Client: How can a binder grip a site where hydrophobic side chains lie among positive charges, amides and exposed backbone? My target is a hydrophobin from Colletotrichum.

Target sequence: MKFTAIIAAVFTIALSVKAADRVQCAGTIDTAPNKGRYEPSGSLTANLTQVACKSGNIDGALKGNQKCCISNDKGAFGAACTAAKFPSQFASGFKATFQPC

Starting minibinder: GKEFSREELLNYFRNKLELYFQKYQNEPTEENREMLEEAVDNILRAAKEYLKGRFEEKLEELKERFRKEMTEEAKERFLAELEAILQ

Predicted complex (target, then binder):
């Protein structure tokens, strides 16, 4: 009976697992007039999202060079996005923006 | 986890649509059209999640109107109507 109870608990936990979130760490412009828009090459978004996507997988089916993380821990992704270090070619005038994808 | 705010979503919608719309306008290949349609689908997925499934018929109408025209005016109309729904 103890094995049956354990199996039921595991099954219940699996049924309550939330579907993975689609999130990205967008590289966005932080100066007027295009504040908030994507960095045009897509390279900053790709870099930041890959660095932040530690508890998930990059969506391999998404076309273009924009990256999307299928994350099992949206909170950890968001924290990593906020803390990400930028490649030197994007040292100023850009910010990391946590958003869906 | 954090829920995305209305303002964060609107910024995302504009960013994604502007990027892929401009790419298709500059180079109207089938591949670039598919990327634009994928972007619209992803935008509407995020909108549906925020709205908790409400307004699905209206969102589908917005998608179809944009698909039929794909002009600057249709893009701006799509974004404006989507903003109005997200209240």
């Amino acid at each position: 009976m103890k094995f049956t109870a354990i199996i039921a608990a595991v099954f219940t936990i699996a049924l309550s697992v939330k579907a993975a979130d689609r999130v990205q760490c967008a590289g966005t412009i932080d100066t007027a007039p295009n504040k908030g828009r994507y960095e045009p090459s897509g390279s900053l978004t790709a870099n930041l999202t890959q660095v932040a996507c530690k508890s998930g997988n990059i969506d391999g089916a998404l076309k273009g060079n924009q990256k999307c993380c299928i994350s099992n821990d949206k909170g950890a992704f968001g924290a990593a996005c906020t803390a990400a270090k930028f490649p030197s070619q994007f040292a100023s005038g850009f910010k990391a923006t946590f958003q869906p994808c | 986890g954090k829920e995305f705010s209305r303002e964060e979503l609107l910024n995302y919608f504009r960013n994604k649509l502007e990027l892929y719309f401009q790419k298709y306008q500059n180079e109207p290949t089938e591949e670039n059209r598919e990327m634009l349609e994928e972007a619209v689908d992803n935008i509407l997925r995020a909108a549906k999640e925020y709205l908790k499934g409400r307004f699905e018929e209206k969102l589908e109408e917005l998608k179809e109107r944009f698909r039929k025209e794909m002009t600057e005016e249709a893009k701006e109309r799509f974004l404006a109507e989507l903003e109005a729904i997200l209240q």

Consultant: It has to cover the nonpolar surface while giving the polar groups partners. All structures and outcomes here are computed, and none is measured. The binder's opening loop and first two helices face target strand residues, including Val23, Phe98, Gln99 and Pro100, and the target loops around Tyr38 and Lys63. We compare each design with the best so far, the reference.

Client: Is complex formation favoured or disfavoured by swapping the binder's phenylalanine 4 to isoleucine and asparagine 42 to phenylalanine?

Consultant: Strongly disfavoured, by prediction. In the binder's loop, Phe4 rests against target Val23, Phe98, Gln99 and Pro100, while Asn42 in its second helix only grazes the site. This design has no reliable placement, so contacts cannot assign the blame.

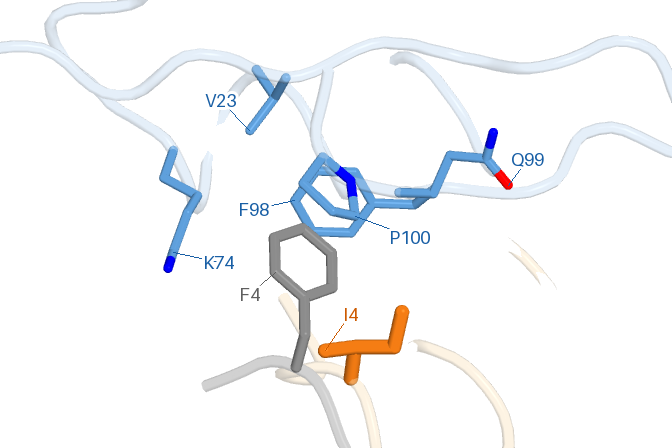
Phenylalanine 4 to isoleucine, overlaid on the earlier pose near target Val23, Phe98 and Pro100, with the old side chain gray, the new orange and target residues blue. In every panel, a dashed line is a polar contact in that particular model; the description keeps to bonds found in a majority of the models.

Client: Categorise lysine 2 to tyrosine: affinity-enhancing, reducing or neutral.

Consultant: Predicted to be affinity-enhancing, so it becomes the reference. This loop position keeps its backbone hydrogen bond to target Lys74, and the ring now meets target Phe98, plausibly burying more nonpolar surface. Among other changes, binder Lys16 gains contacts with target Gln24 and Tyr38.

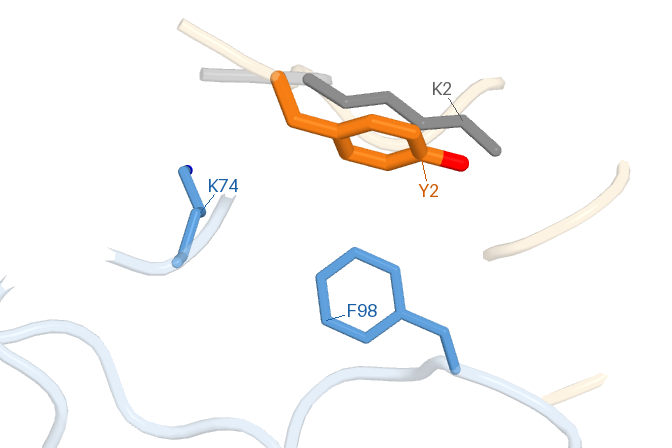
Lysine 2 to tyrosine, beside target Lys74 and Phe98.

Client: Would glutamine 25 to lysine with glutamate 73 to lysine loosen the hold?

Consultant: No, the modelled hold tightens, and both swaps carry forward. These positions, in the binder's first and fourth helices, have no lasting target contact before or after, so contacts don't explain the gain.

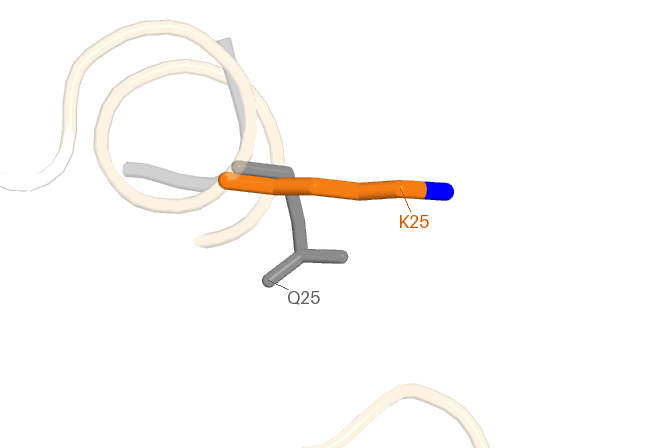
Glutamine 25 to lysine, with no target residue near enough to draw.

Client: What would you expect from tyrosine 12 to tryptophan with asparagine 42 to tyrosine?

Consultant: Expect much weaker binding. Tyr12, in the binder's first helix, lies against target Gln99, Pro100 and Cys101. Tryptophan adds a hydrogen bond to that proline's backbone, but both swapped positions lose target Cys101 and the binder shifts. The added bulk may fit poorly.

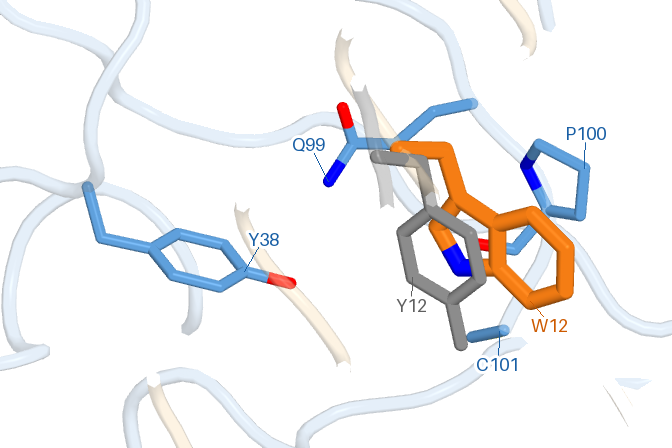
Tyrosine 12 to tryptophan, with target Tyr38, Gln99, Pro100 and Cys101.

Client: Would a design with tyrosine 12 to glutamine and arginine 77 to glutamine beat the reference?

Consultant: Probably not; it is predicted to fall far short. Binder Gln12 touches target Gln99 and hydrogen-bonds to the target's Pro100 backbone, but covers less of the site than the ring did. Binder position 77 makes no steady contact either way, so the lost ring is the likelier cause.

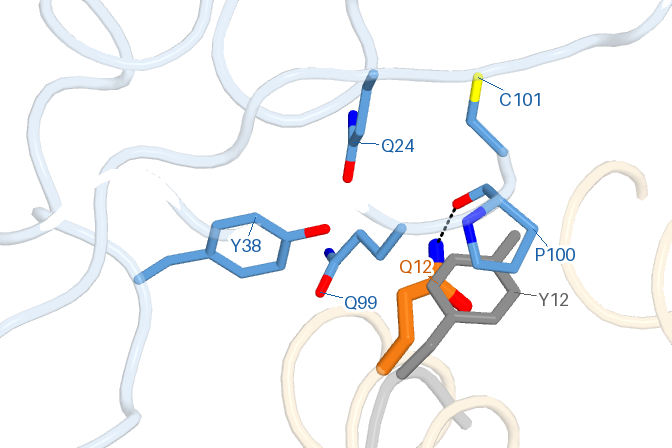
Tyrosine 12 to glutamine, with target Gln99, Pro100 and Cys101.

Client: Does lysine 16 to leucine favour or disfavour the complex?

Consultant: It disfavours it in the prediction. Leucine, in the first helix, still touches target Tyr38 but cannot donate lysine's hydrogen bond to target Gln24. That suggests the polar tip contributes something the hydrocarbon stem cannot.

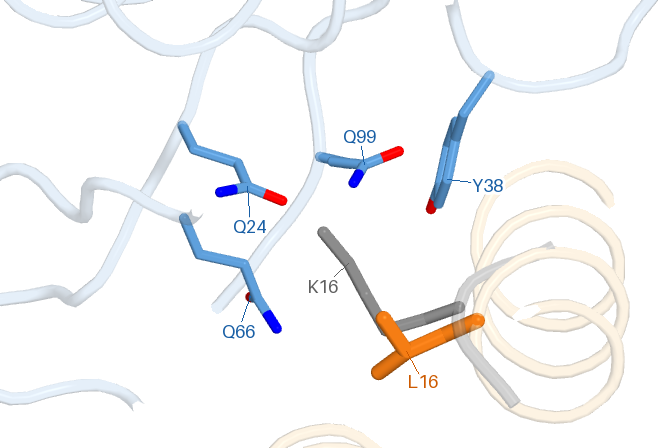
Lysine 16 to leucine, near target Gln24, Tyr38 and Gln66.

Client: How would you categorise asparagine 15 to tyrosine with lysine 52 to glycine?

Consultant: Affinity-enhancing, as computed, and both join the reference. In the first helix, binder position 15 trades a hydrogen bond to the target's Gly36 backbone for broader contact along target Gly36, Arg37 and Tyr38. Binder loop position 52 has no stable partner, so the ring probably helps, though the pairing leaves that open.

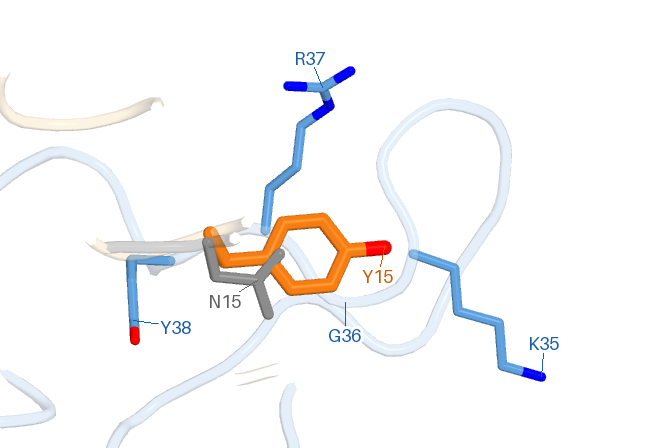
Asparagine 15 to tyrosine, beside target Gly36, Arg37 and Tyr38.

Client: Would you expect lysine 16 to arginine with asparagine 42 to tyrosine to loosen the grip?

Consultant: Yes, the predicted grip loosens greatly. In this reference, binder Lys16 hydrogen-bonds to target Gln24 and Gln66; arginine exchanges these for the target's Cys101 backbone. Binder Tyr42 reaches target Arg22 and Leu62, but touching more residues apparently doesn't compensate.

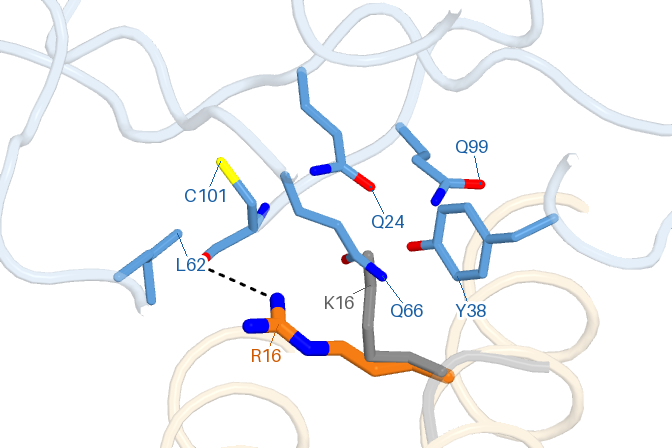
Lysine 16 to arginine, with target Gln24, Tyr38, Gln66 and Cys101.

Client: What should happen with glutamate 18 to aspartate and tyrosine 50 to lysine?

Consultant: Expect far weaker binding. Glu18, in the binder's first helix, forms a salt bridge with target Arg37. Aspartate keeps the charge but loses the bridge, presumably because it is a carbon shorter. Binder position 50 has no steady target contact, though its swap could affect the fold.

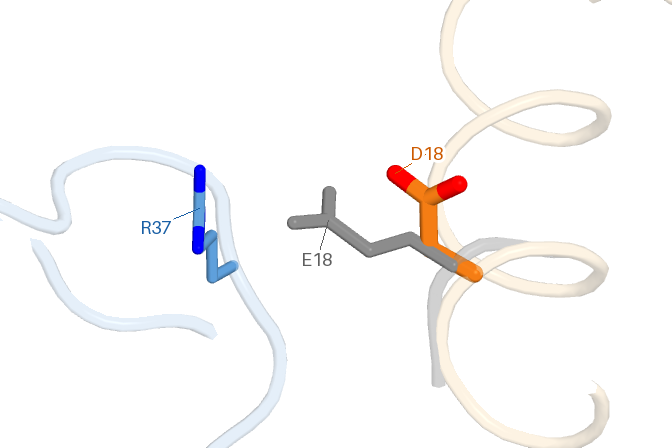
Glutamate 18 to aspartate, with target Arg37.

Client: If built, would tyrosine 12 to threonine plus lysine 16 to arginine outdo the reference?

Consultant: Probably not; its computed binding is much poorer. Binder Thr12 hydrogen-bonds to target Gln99 but gives up target Pro100 and Cys101. Binder Arg16 reaches those residues instead, yet seems a poor substitute for an aromatic face.

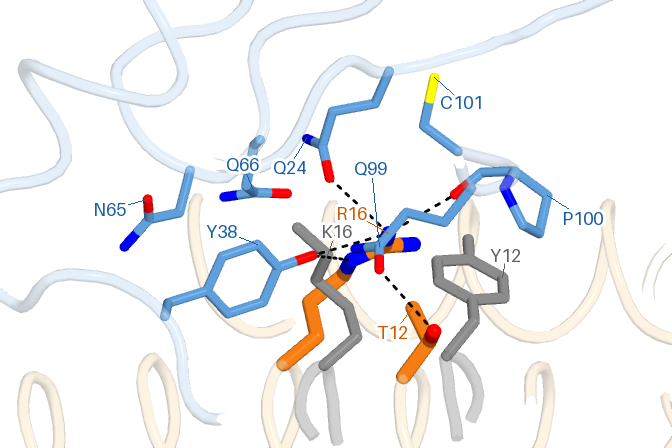
Lysine 16 to arginine and tyrosine 12 to threonine, near target Gln24, Tyr38 and Pro100.

Client: Is complex formation favoured by phenylalanine 4 to isoleucine alone?

Consultant: Heavily disfavoured, the prediction says, with no dependable bound arrangement. This swap is therefore damaging by itself. A branched side chain probably cannot replace the flat ring across target Val23, Phe98, Gln99 and Pro100, although both are hydrophobic.

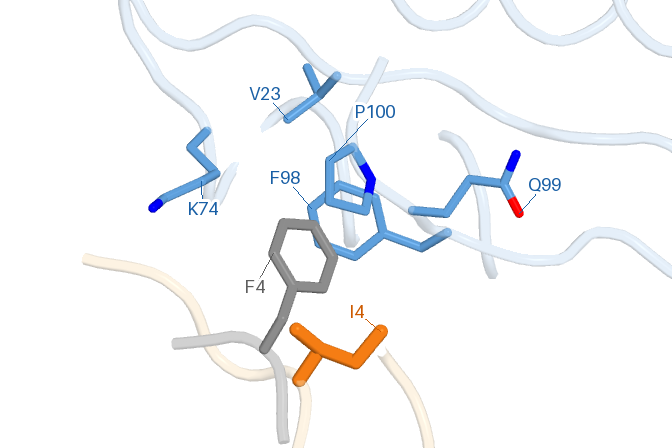
Phenylalanine 4 to isoleucine, overlaid on the earlier pose by target Val23, Phe98 and Pro100.

Client: Categorise phenylalanine 4 to isoleucine together with tyrosine 15 to histidine.

Consultant: Predicted to be sharply affinity-reducing. Again the binder has no trustworthy placement. The isoleucine suffices to explain that, so we learn little about histidine against the target's Gly36 to Tyr38 stretch.

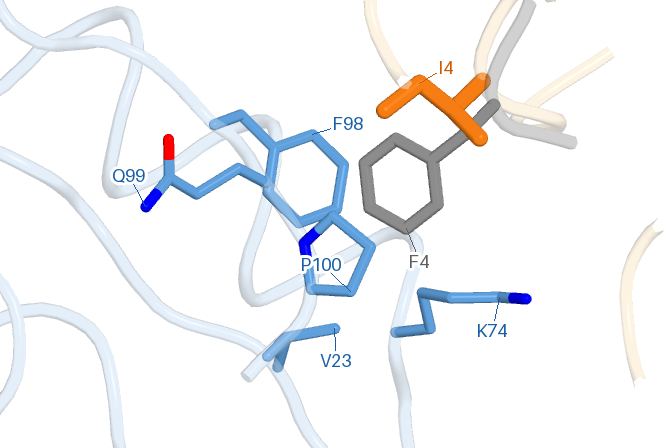
Phenylalanine 4 to isoleucine in this design, laid onto the earlier pose near target Phe98 and Pro100.

Client: Would glutamate 34 to tryptophan with alanine 46 to glycine loosen the hold?

Consultant: Yes, severely in the model. In the binder's second helix, Glu34 touches target Lys63 and Ala46 meets target Pro100. Glycine removes a methyl group and tends to destabilise helices, but the complex is too uncertain to implicate either swap.

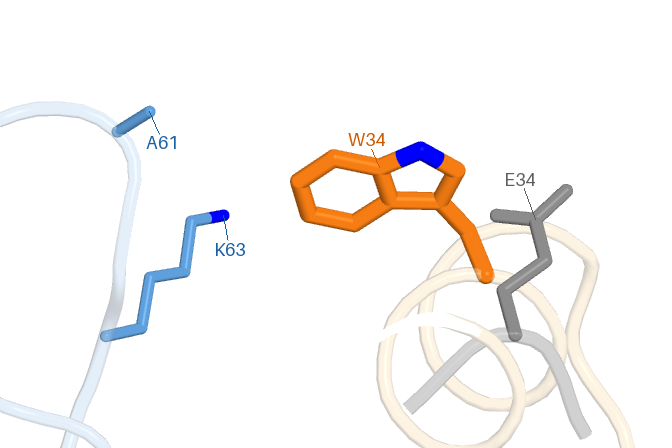
Glutamate 34 to tryptophan, near target Ala61 and Lys63.

Client: What would you expect of phenylalanine 4 to tyrosine with tyrosine 15 to arginine?

Consultant: Expect much weaker binding. Binder Tyr4 gains a hydrogen bond to the target's Gln99 backbone but leaves target Val23, perhaps because a hydroxyl suits that nonpolar spot poorly. Binder Arg15 bonds to the target's Gly36 backbone but loses target Arg37, a like charge. Either swap could contribute.

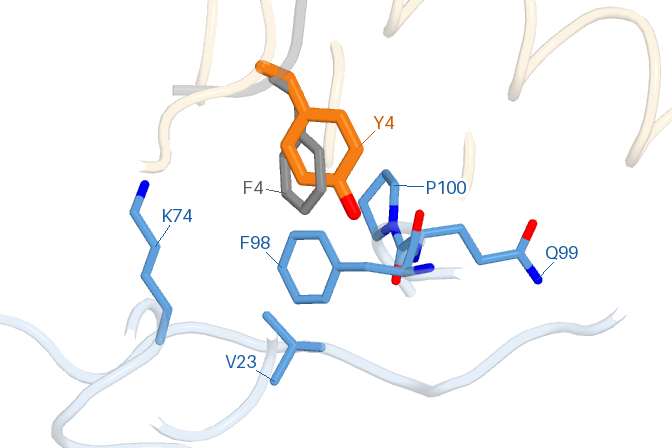
Phenylalanine 4 to tyrosine, with target Val23, Phe98, Gln99 and Pro100.

Client: Would glutamate 18 to lysine plus asparagine 42 to leucine beat the reference?

Consultant: Probably not; it is predicted to trail badly. Binder Lys18 puts a positive charge beside target Arg37, likely turning the salt bridge into repulsion. Binder position 42 also moves from target Cys101 to Leu62, so charge may not be the whole cause.

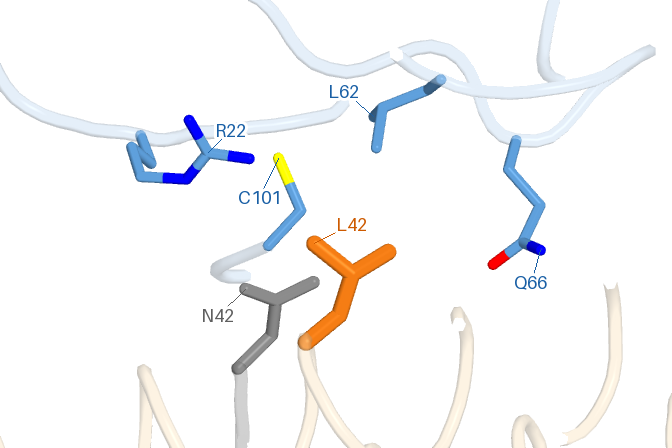
Asparagine 42 to leucine, with target Arg22, Leu62 and Cys101.

Client: Do tyrosine 15 to asparagine and lysine 16 to leucine favour or disfavour the complex?

Consultant: They strongly disfavour it, as modelled. Binder Asn15 regains its bond to the target's Gly36 backbone but loses target Arg37, while leucine forfeits the bonds to target Gln24 and Gln66. Leucine alone costs less against an earlier reference, which supports a role for the tyrosine.

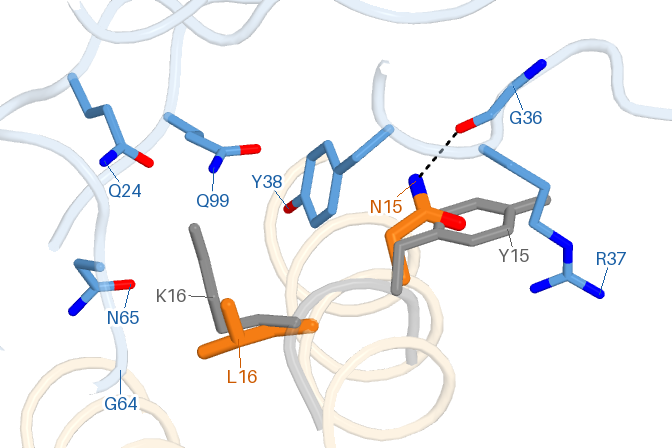
Tyrosine 15 to asparagine and lysine 16 to leucine, near target Gln24, Gly36, Arg37 and Tyr38.

Client: Which category fits lysine 16 to tryptophan with arginine 45 to isoleucine?

Consultant: Affinity-reducing, by a wide predicted margin. Tryptophan touches target Gln24, Thr45 and Gln66 without lysine's hydrogen bonds. Isoleucine, in the second helix, removes a like charge near target Arg22 but also most of that contact. Any electrostatic relief seems outweighed.

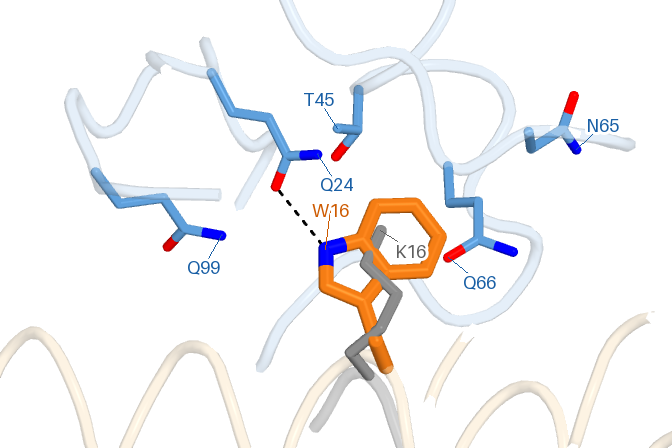
Lysine 16 to tryptophan, with the old binder laid onto the new pose near target Gln24, Thr45 and Gln66.

Client: Would tyrosine 2 to tryptophan with phenylalanine 4 to valine loosen the grip?

Consultant: Yes, the computed grip is far looser. Binder Trp2 takes over phenylalanine's patch, and binder Val4 sits by target Thr97 and Gln99. The binder shifts, its Leu9 and Tyr12 leaving target Pro100. Filling the patch from another position appears to misalign the rest.

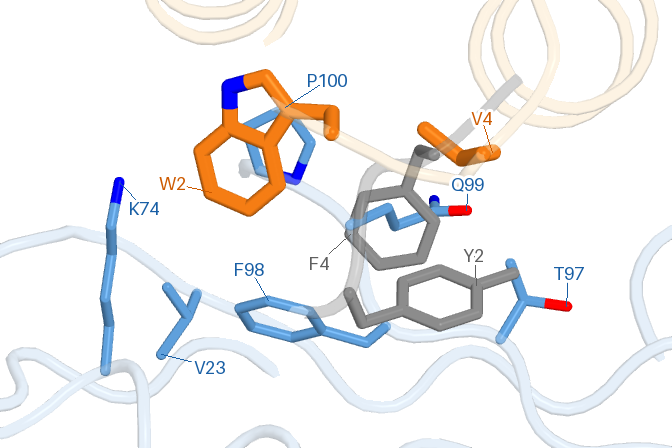
Tyrosine 2 to tryptophan and phenylalanine 4 to valine, with the old binder on the new pose near target Val23, Phe98 and Pro100.

Client: What should arginine 45 to valine with alanine 46 to leucine do?

Consultant: Expect far weaker binding. Valine lacks arginine's reach towards target Arg22, and leucine may crowd target Pro100 where alanine fits. Without a credible bound structure, both explanations are conjecture.

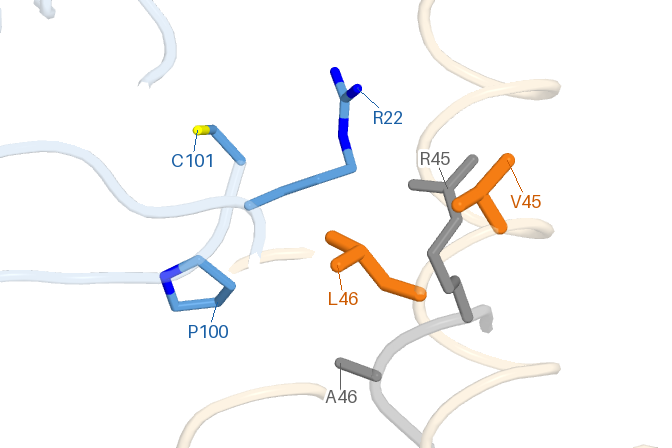
Alanine 46 to leucine and arginine 45 to valine, near target Arg22, Pro100 and Cys101.

Client: Which design is best overall?

Consultant: The one combining lysine 2 to tyrosine, asparagine 15 to tyrosine, glutamine 25 to lysine, lysine 52 to glycine and glutamate 73 to lysine. It is predicted to bind far better than the start, with a confidently modelled interface.

Its sequence: GYEFSREELLNYFRYKLELYFQKYKNEPTEENREMLEEAVDNILRAAKEYLGGRFEEKLEELKERFRKEMTEKAKERFLAELEAILQ

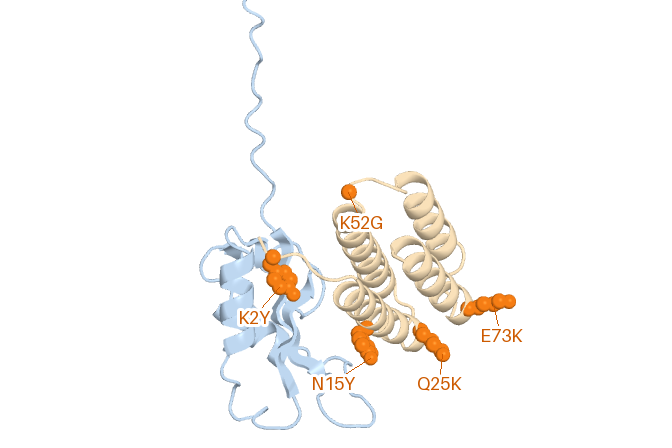
The final complex, with the target pale blue, the binder pale orange and side chains that differ from the start as orange spheres.

Client: So what does this target want from a binder?

Consultant: The predictions favour aromatic faces backed by well-placed polar groups. On the binder, that means phenylalanine at 4 over target Val23 and Phe98 to Pro100, tyrosine at 2 against target Phe98, and lysine at 16 bonding to target Gln24 and Gln66. Single swaps support those choices.

Paired swaps suggest, less firmly, tyrosine at binder position 12 over target Pro100 and Cys101, tyrosine at 15 along the target's Gly36 loop, and glutamate at 18 reaching target Arg37. They also favour keeping the binder's compact Asn42 and Ala46. The predictions argue against losing or enlarging the rings at binder positions 4 and 12, replacing its Lys16, shortening or reversing the charge of its Glu18, and adding bulk opposite target Pro100 and Cys101.